User: The target is a DUF2325 domain-containing protein from Polyangiaceae bacterium.
Target sequence: MSKIVQRNNGSFLEAGMRIAVIGGHDRSEVALGAVARESGHELEFHPGHVGGRGANEIRRIVARADLVVVVTDVNSHGAVNVARGEARKHHHRVVYTKRFGTHQLERLLMAG
Starting nanobody, with both chains numbered sequentially from their first residue: QVQLVESGGGVVQPGRSLRLSCAASGSTSSINVMGWYRQAPGKQRELVASINSDGSRTNYADSVKGRFTISRDNSKNTMYLQMNSLKPEDTAVYYCYAFALYPPTPYIFDADDYWGQGTQVTVSS

In silico complex, binder last:
């Protein structure tokens, strides 16, 4: 729980969050980043490839995040496992979702 | 699983009102955000209004602010859209939308979204 900030008025949202998105179509990165910035957040995207330096890149992104989103329909089992393990190490909240576009991000940030 | 059923659409004259309803069934305790989207012919589906679980946060498209009001009655698992001062440009299929978070543990959430089948609103003389 050390990395999870108590939600104000029962929402997931807090000011200035770093959001990690692991998996999904890499063409979504720019649009997701824009929505996050408009809401006062930063977003880091990784397409979910674990080969080469991919696994360590995922670990670094997840380690510095406040919230982790794992997109399951466009991902690898390796990337899902790496993200889950690193998030558990840091006690980060993890949201699993089949698809994650801009409207899902907007609704997630409104959820409470 | 969540099922969403819209009602209340129809044909009305400009300046009149309609009230849309969306009844949710299934795993309704997991619904965190509900909303209305609309799609006119040849246009992209756009957000009209959204509301969080306790109604404390709402969001409206600029084109409907001051005319439309979203609300929800959690005891009936029903969301409403009161549409006043309707204009021809409000003509569209209106879709109910729900965003659910399933929290099996304090740290792990499964997110899903659900759509209704839509209800037609036509504003014309």
Every structure and every binding outcome discussed here is computed by a model; none has been measured in a laboratory.

User: The first mutant combines N to P at position 32 in CDR1, S to G at 50 and N to I at 52 in CDR2, and Y to W at 107 in CDR3. True or false: it is predicted to bind the target less tightly than the starting design does.

Expert: True; it is predicted to bind far less tightly, so the starting design remains the incumbent. There, the binder's N32 touches the target's A111, S50 touches M110 and N52 grazes M110. Y107 lies against H91, while its backbone hydrogen-bonds with that of V94. The model finds no reliable placement for the mutant, so there are no new contacts to compare. W is bulkier than Y, so crowding at 107 is one possible cause, but four edits came together.

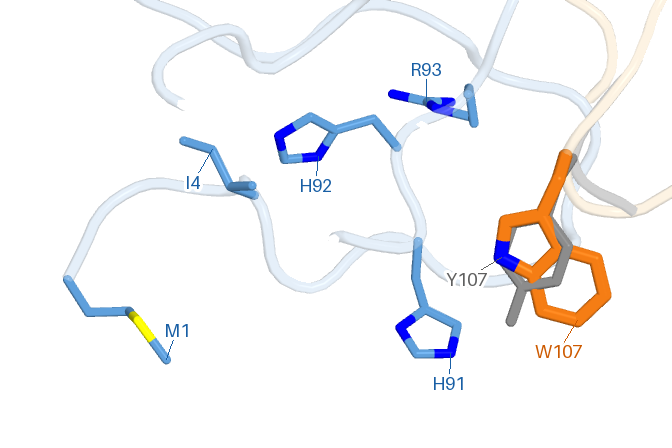
Close-up of Y to W at position 107, with the old side chain in gray, the new one in orange and the target's M1, I4, H91, H92 and R93 in blue. Here and below, any dashes link polar atoms that lie close in one sampled model; the text follows the consensus of the predictions, so the two can differ.

User: Next come S to G at 50 and S to G at 53, both in CDR2, with Y to H at 97 and F to P at 99 in CDR3. Does this make the binder a weaker predicted binder of the target?

Expert: Yes, a far weaker one by prediction, and the incumbent stays. In the incumbent, the binder's Y97 covers the target's H103 and R107, F99 covers R107 and L108, and S50 meets M110; S53 has no steady contact. Again the mutant has no dependable pose. P99 gives up an aromatic ring that spanned R107 and L108, which probably hurts, though the edits can't be separated.

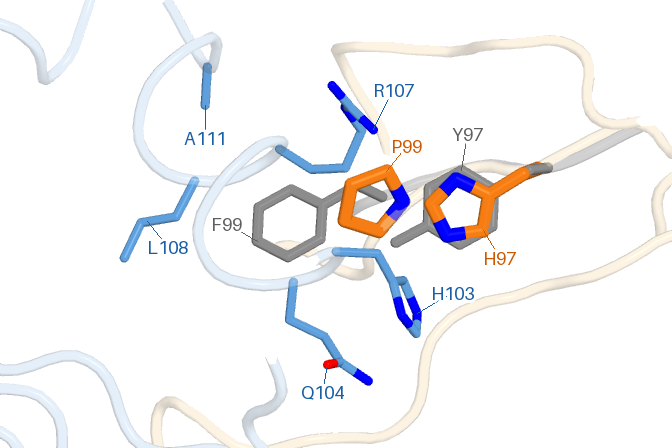
Close-up of Y to H at 97 and F to P at 99, the mutant laid onto the earlier design's pose, with the target's H103, Q104, R107, L108 and A111.

User: Now N to A at 32 in CDR1 and I to V at 108 in CDR3. Should this mutant be considered a predicted downgrade from the incumbent?

Expert: No, a predicted upgrade, and it becomes the incumbent. The binder's A32 only brushes the target's A111, where N32 had fuller contact. V108 still rests on Y96, as I108 did. The contact list doesn't show a clear gain. One inference is that a polar N earns little beside the small, apolar A111.

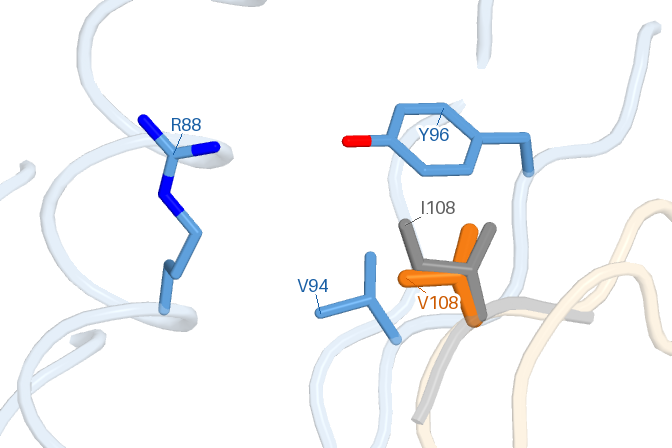
Close-up of I to V at position 108, with the target's R88, V94 and Y96.

User: On that new incumbent, take S to Y at 50, R to I at 57 and N to F at 59 in CDR2, plus A to T at 111 in CDR3. Would ordering it give me a better binder than I have now?

Expert: No, a much worse one, according to the prediction; the incumbent stays. The binder's Y50 adds a hydrogen bond to the target's R107 and keeps M110. But R57's side-chain hydrogen bond to the M110 backbone becomes apolar contact from I57, F59 loses N59's light touch on R107 and M110, and T111 bonds to T97 instead of pairing backbones with Y96. The whole pose shifts, and L47 leaves R107. Y is far larger than S, so Y50 may help push the binder out of place.

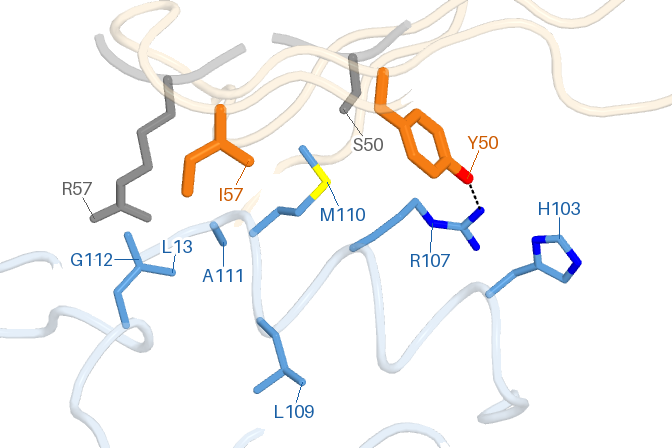
Close-up of S to Y at 50 and R to I at 57, with the target's L13, H103, R107, L109, M110, A111 and G112.

User: Then R to Q at 57 in CDR2 and Y to R at 97 in CDR3. True or false: this mutant is predicted to bind less tightly than the incumbent.

Expert: True, and by a large margin in the prediction; the incumbent is unchanged. The binder's Q57 merely grazes the target's M110, without R57's hydrogen bond to its backbone. R97 loses Y97's contact with H103 and sits close to R107. Two positive charges repel, a likely part of the problem. The pose also shifts, costing L47 its contact with R107 and D113 its hydrogen bond to Q104.

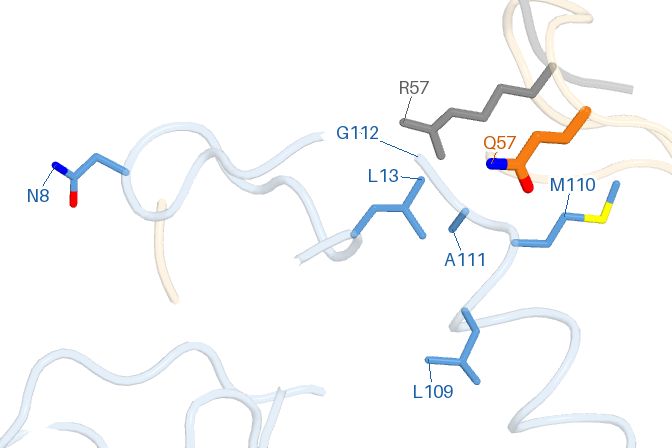
Close-up of R to Q at position 57, with the target's N8, L13, L109, M110, A111 and G112.

User: What about T to S at 58 in CDR2 with F to G at 99 in CDR3? Does that make a weaker binder, by prediction?

Expert: It does, a far weaker one, so the incumbent holds. The binder's T58 only skims the target's M110, while F99 lies on R107 and L108. The mutant gets no trustworthy pose. G99 has no side chain to cover those two residues, the likelier source of the loss, since T to S is a small change at a lightly used position.

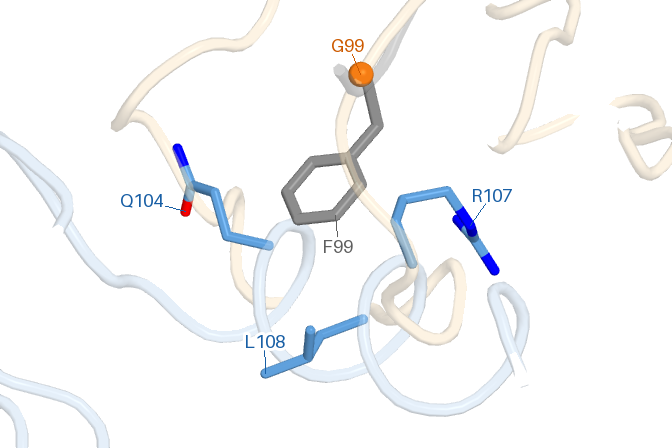
Close-up of F to G at position 99, the mutant laid onto the earlier design's pose, with the target's Q104, R107 and L108.

User: Consider Y to W at 97 and V to L at 108, both in CDR3. I'd like to know whether this is a predicted downgrade.

Expert: Yes, a large predicted downgrade, and the incumbent stays. The binder's W97 keeps the target's R107 but loses H103, and L108 moves from Y96 to V94. The pose shifts: D113 gains a salt bridge with R107 but gives up its hydrogen bond to Q104, and both L47 and S50 lose their contacts. The larger side chains may not fit the old arrangement, though which one matters is unresolved.

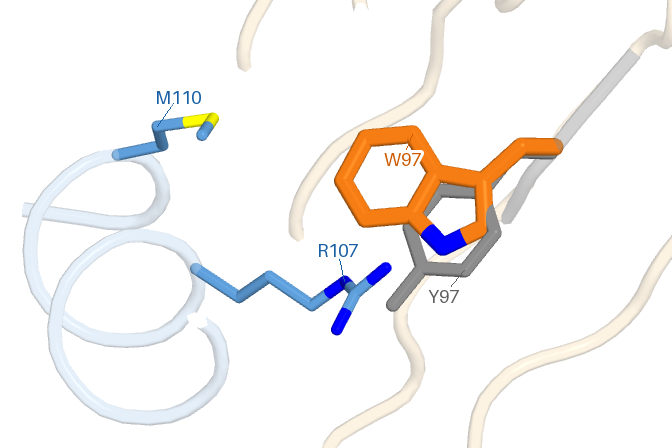
Close-up of Y to W at position 97, the old binder laid onto the new pose, with the target's R107 and M110.

User: Would I get a better predicted binder by ordering P to F at 106 and F to L at 109, both in CDR3?

Expert: No, a far worse one is expected; the incumbent remains. The binder's L109 keeps both backbone hydrogen bonds, with the target's V94 and Y96, and still touches V95, but it loses R93. F106 also loses P106's faint contact with R93. The pose shifts, and L47, S50 and Y97 lose contacts with R107, M110 and H103. L has no aromatic ring to lay against R93, which may contribute.

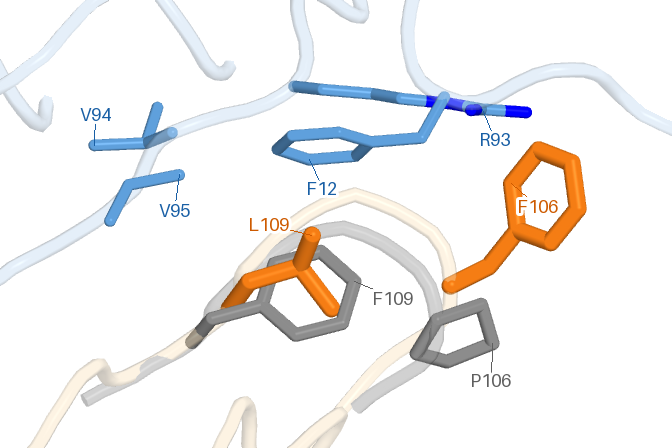
Close-up of P to F at 106 and F to L at 109, with the target's F12, R93, V94 and V95.

User: Next, A to L at 32 in CDR1 and I to T at 51 in CDR2. True or false: predicted binding is weaker than the incumbent's.

Expert: True, much weaker, and the incumbent stays. The binder's L32 gains fuller contact with the target's A111, and T51 still grazes M110 as I51 did. R57 even gains a hydrogen bond to the L109 backbone. Elsewhere, L47 loses R107, Y97 loses H103, and L101 swaps L108 for F12. The larger L32 may crowd its neighbors, so its extra contact needn't be a benefit.

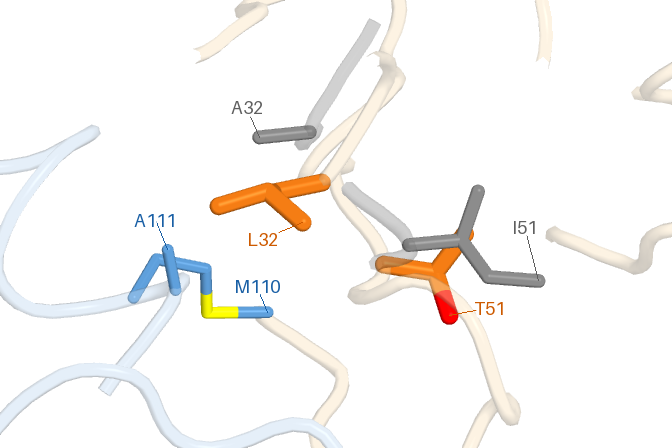
Close-up of A to L at 32 and I to T at 51, with the target's M110 and A111.

User: And I to R at 51 with S to A at 56, both in CDR2: does the prediction make this a weaker binder?

Expert: Yes, it is predicted to be weaker, so the incumbent is kept. The binder's R51 touches the target's M110 as lightly as I51 did, and position 56 has no steady contact either way. D113 gains a salt bridge with R107, but L47 loses R107, S50 loses M110 and Y97 loses H103. R51 adds positive charge near an arginine-bearing surface, a plausible drawback.

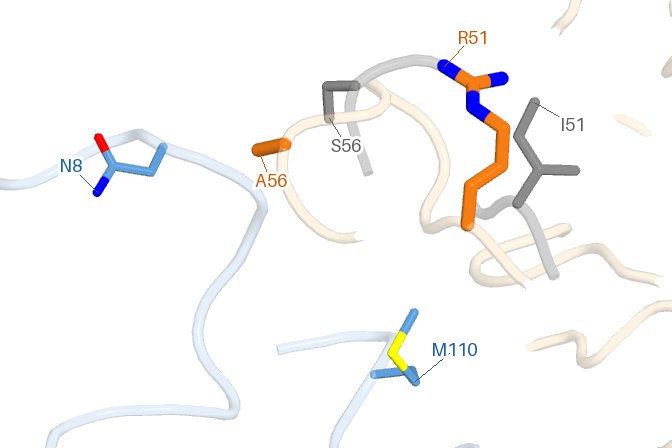
Close-up of I to R at 51 and S to A at 56, with the target's N8 and M110.

User: Take A to Y at 32 in CDR1 and A to Y at 111 in CDR3. Is this mutant a predicted downgrade?

Expert: Yes, a severe one by prediction; the incumbent doesn't change. The binder's A32 lightly meets the target's A111, and the binder's own A111 pairs backbones with Y96. With both edits, no credible pose emerges. Y is much larger than A, so either position could be overfilled, and this mutant can't say which.

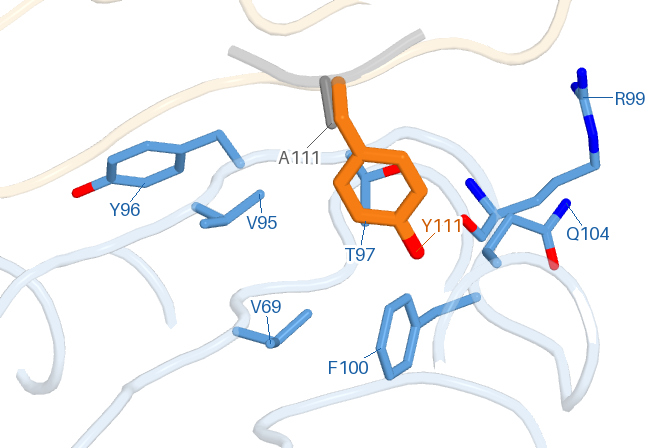
Close-up of A to Y at position 111, the mutant laid onto the earlier design's pose, with the target's V69, V95, Y96, T97, R99, F100 and Q104.

User: If I ordered L to Y at 101 and Y to N at 107, both in CDR3, would the prediction favor it over what I have?

Expert: No, it is predicted to be far worse, and the incumbent stays. The binder's Y101 abandons the target's L108 for glancing contact with F12 and A111. N107 trades H91 for R93 but keeps the backbone hydrogen bond with V94. L47 and Y97 also lose R107 and H103. Apolar L suits L108 better than the more polar Y, a reasonable partial explanation.

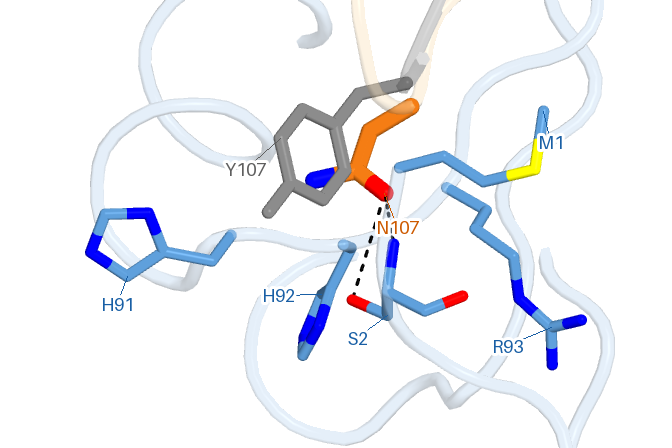
Close-up of Y to N at position 107, with the target's M1, S2, H91, H92 and R93.

User: Now four edits: R to Y at 57 in CDR2, then Y to D at 107, V to I at 108 and F to L at 109 in CDR3. True or false: it is predicted to bind less tightly than the incumbent.

Expert: True, less tightly, so the incumbent is retained. The binder's Y57 spreads over the target's Q6, F12 and M110 but loses R57's hydrogen bond to the M110 backbone. D107 loses H91 while keeping its backbone bond with V94. I108 and L109 hold their previous contacts, and L47 loses R107. The missing R57 bond may matter, but the contacts don't settle which edit is to blame.

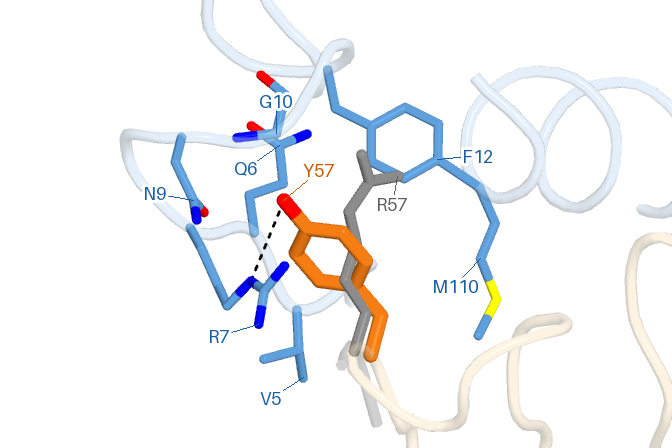
Close-up of R to Y at position 57, with the target's V5, Q6, R7, N9, G10, F12 and M110.

User: Next is P to I at 104 with Y to G at 107, both in CDR3. Does this become a weaker binder in the prediction?

Expert: No, a stronger one, and it becomes the incumbent. The binder's I104 newly grazes the target's Y96. G107 gives up H91 but keeps the backbone hydrogen bond with V94, suggesting that the side chain at 107 is dispensable. V108 now reaches V94 as well as Y96, and R57 gains a hydrogen bond to the L109 backbone. These gains come despite lost contacts at L47, S50 and Y97.

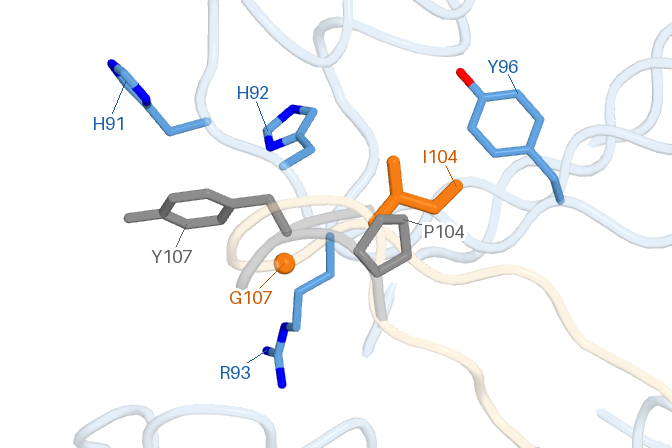
Close-up of P to I at 104 and Y to G at 107, with the target's H91, H92, R93 and Y96.

User: From there, S to A at 50 in CDR2, with I to L at 104, F to Y at 109 and D to E at 113 in CDR3. Is that a predicted downgrade?

Expert: No, a predicted upgrade, and it takes over as the incumbent. The binder's A50 makes firmer contact with the target's M110, while L104 still only grazes Y96. Y109 moves from F12 to R93 and V95, keeping its backbone bonds with V94 and Y96. E113 exchanges D113's salt bridge with R107 for one with R99, plus hydrogen bonds to H103 and Q104. E carries the same charge on a longer side chain, which may explain its wider reach. Credit for the gain remains shared.

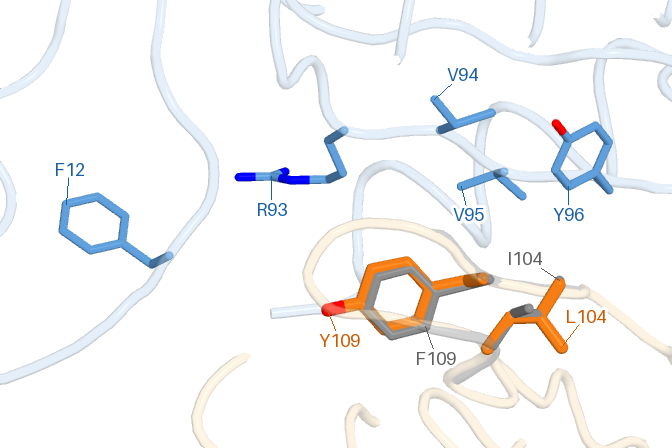
Close-up of I to L at 104 and F to Y at 109, with the target's F12, R93, V94, V95 and Y96.

User: Last, F to W at 99 and E to D at 113, both in CDR3. Would ordering this give me a better predicted binder?

Expert: No, a worse one is predicted, and the incumbent stands. The binder's W99 still covers the target's R107 and L108. D113 returns to a salt bridge with R107, losing E113's links to R99, H103 and Q104. L47 and A50 lose contacts, and R57 loses its bond to the A111 backbone. The shorter, equally charged D113 is a likely contributor, but W99 can't be cleared.

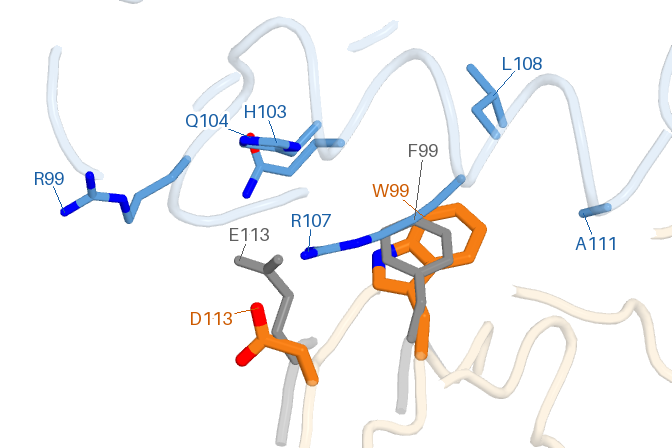
Close-up of F to W at 99 and E to D at 113, with the target's R99, H103, Q104, R107, L108 and A111.

User: Which design is best overall, then?

Expert: The mutant with A50, L104, Y109 and E113, which also carries A32, V108 and G107 from earlier rounds. It is predicted to bind far better than the starting design, with a confidently modelled interface.
Final sequence: QVQLVESGGGVVQPGRSLRLSCAASGSTSSIAVMGWYRQAPGKQRELVAAINSDGSRTNYADSVKGRFTISRDNSKNTMYLQMNSLKPEDTAVYYCYAFALYPLTPGVYDADEYWGQGTQVTVSS

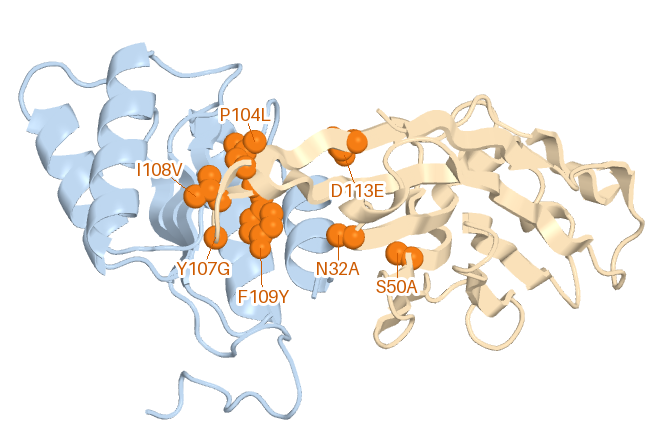
The whole final complex, with the target in pale blue, the binder in pale orange and the side chains that differ from the start as orange spheres.

User: So what does this target want from a binder?

Expert: The predictions favor a CDR3 strand running along the target's V94 to Y96. Binder positions 107, 109 and 111 supply backbone hydrogen bonds there. G at 107 and A at 111 accompany the best result, while the bulkier replacements tried at 111 appear only in losing mutants. At 108, a modest apolar V is favored. At 109, an aromatic side chain serves R93 and V95; both mutants with L fare worse.

Around the target's H103, R107 and L108, keep Y97, F99 and apolar L101. Every replacement tried at these positions sits in a losing mutant, always alongside other edits. Avoid positive charge at 97, close to R107. At 113, a negative charge is useful, and E reaches more partners than D.

Near the target's C-terminal end, small A suits 32 and 50, and R57 offers hydrogen bonds to backbone that I, Q and Y don't reproduce. Keep I51 too, since T and R both appear in weaker predicted binders. Because nearly all these edits came in groups, treat each preference as a lead rather than a proven rule.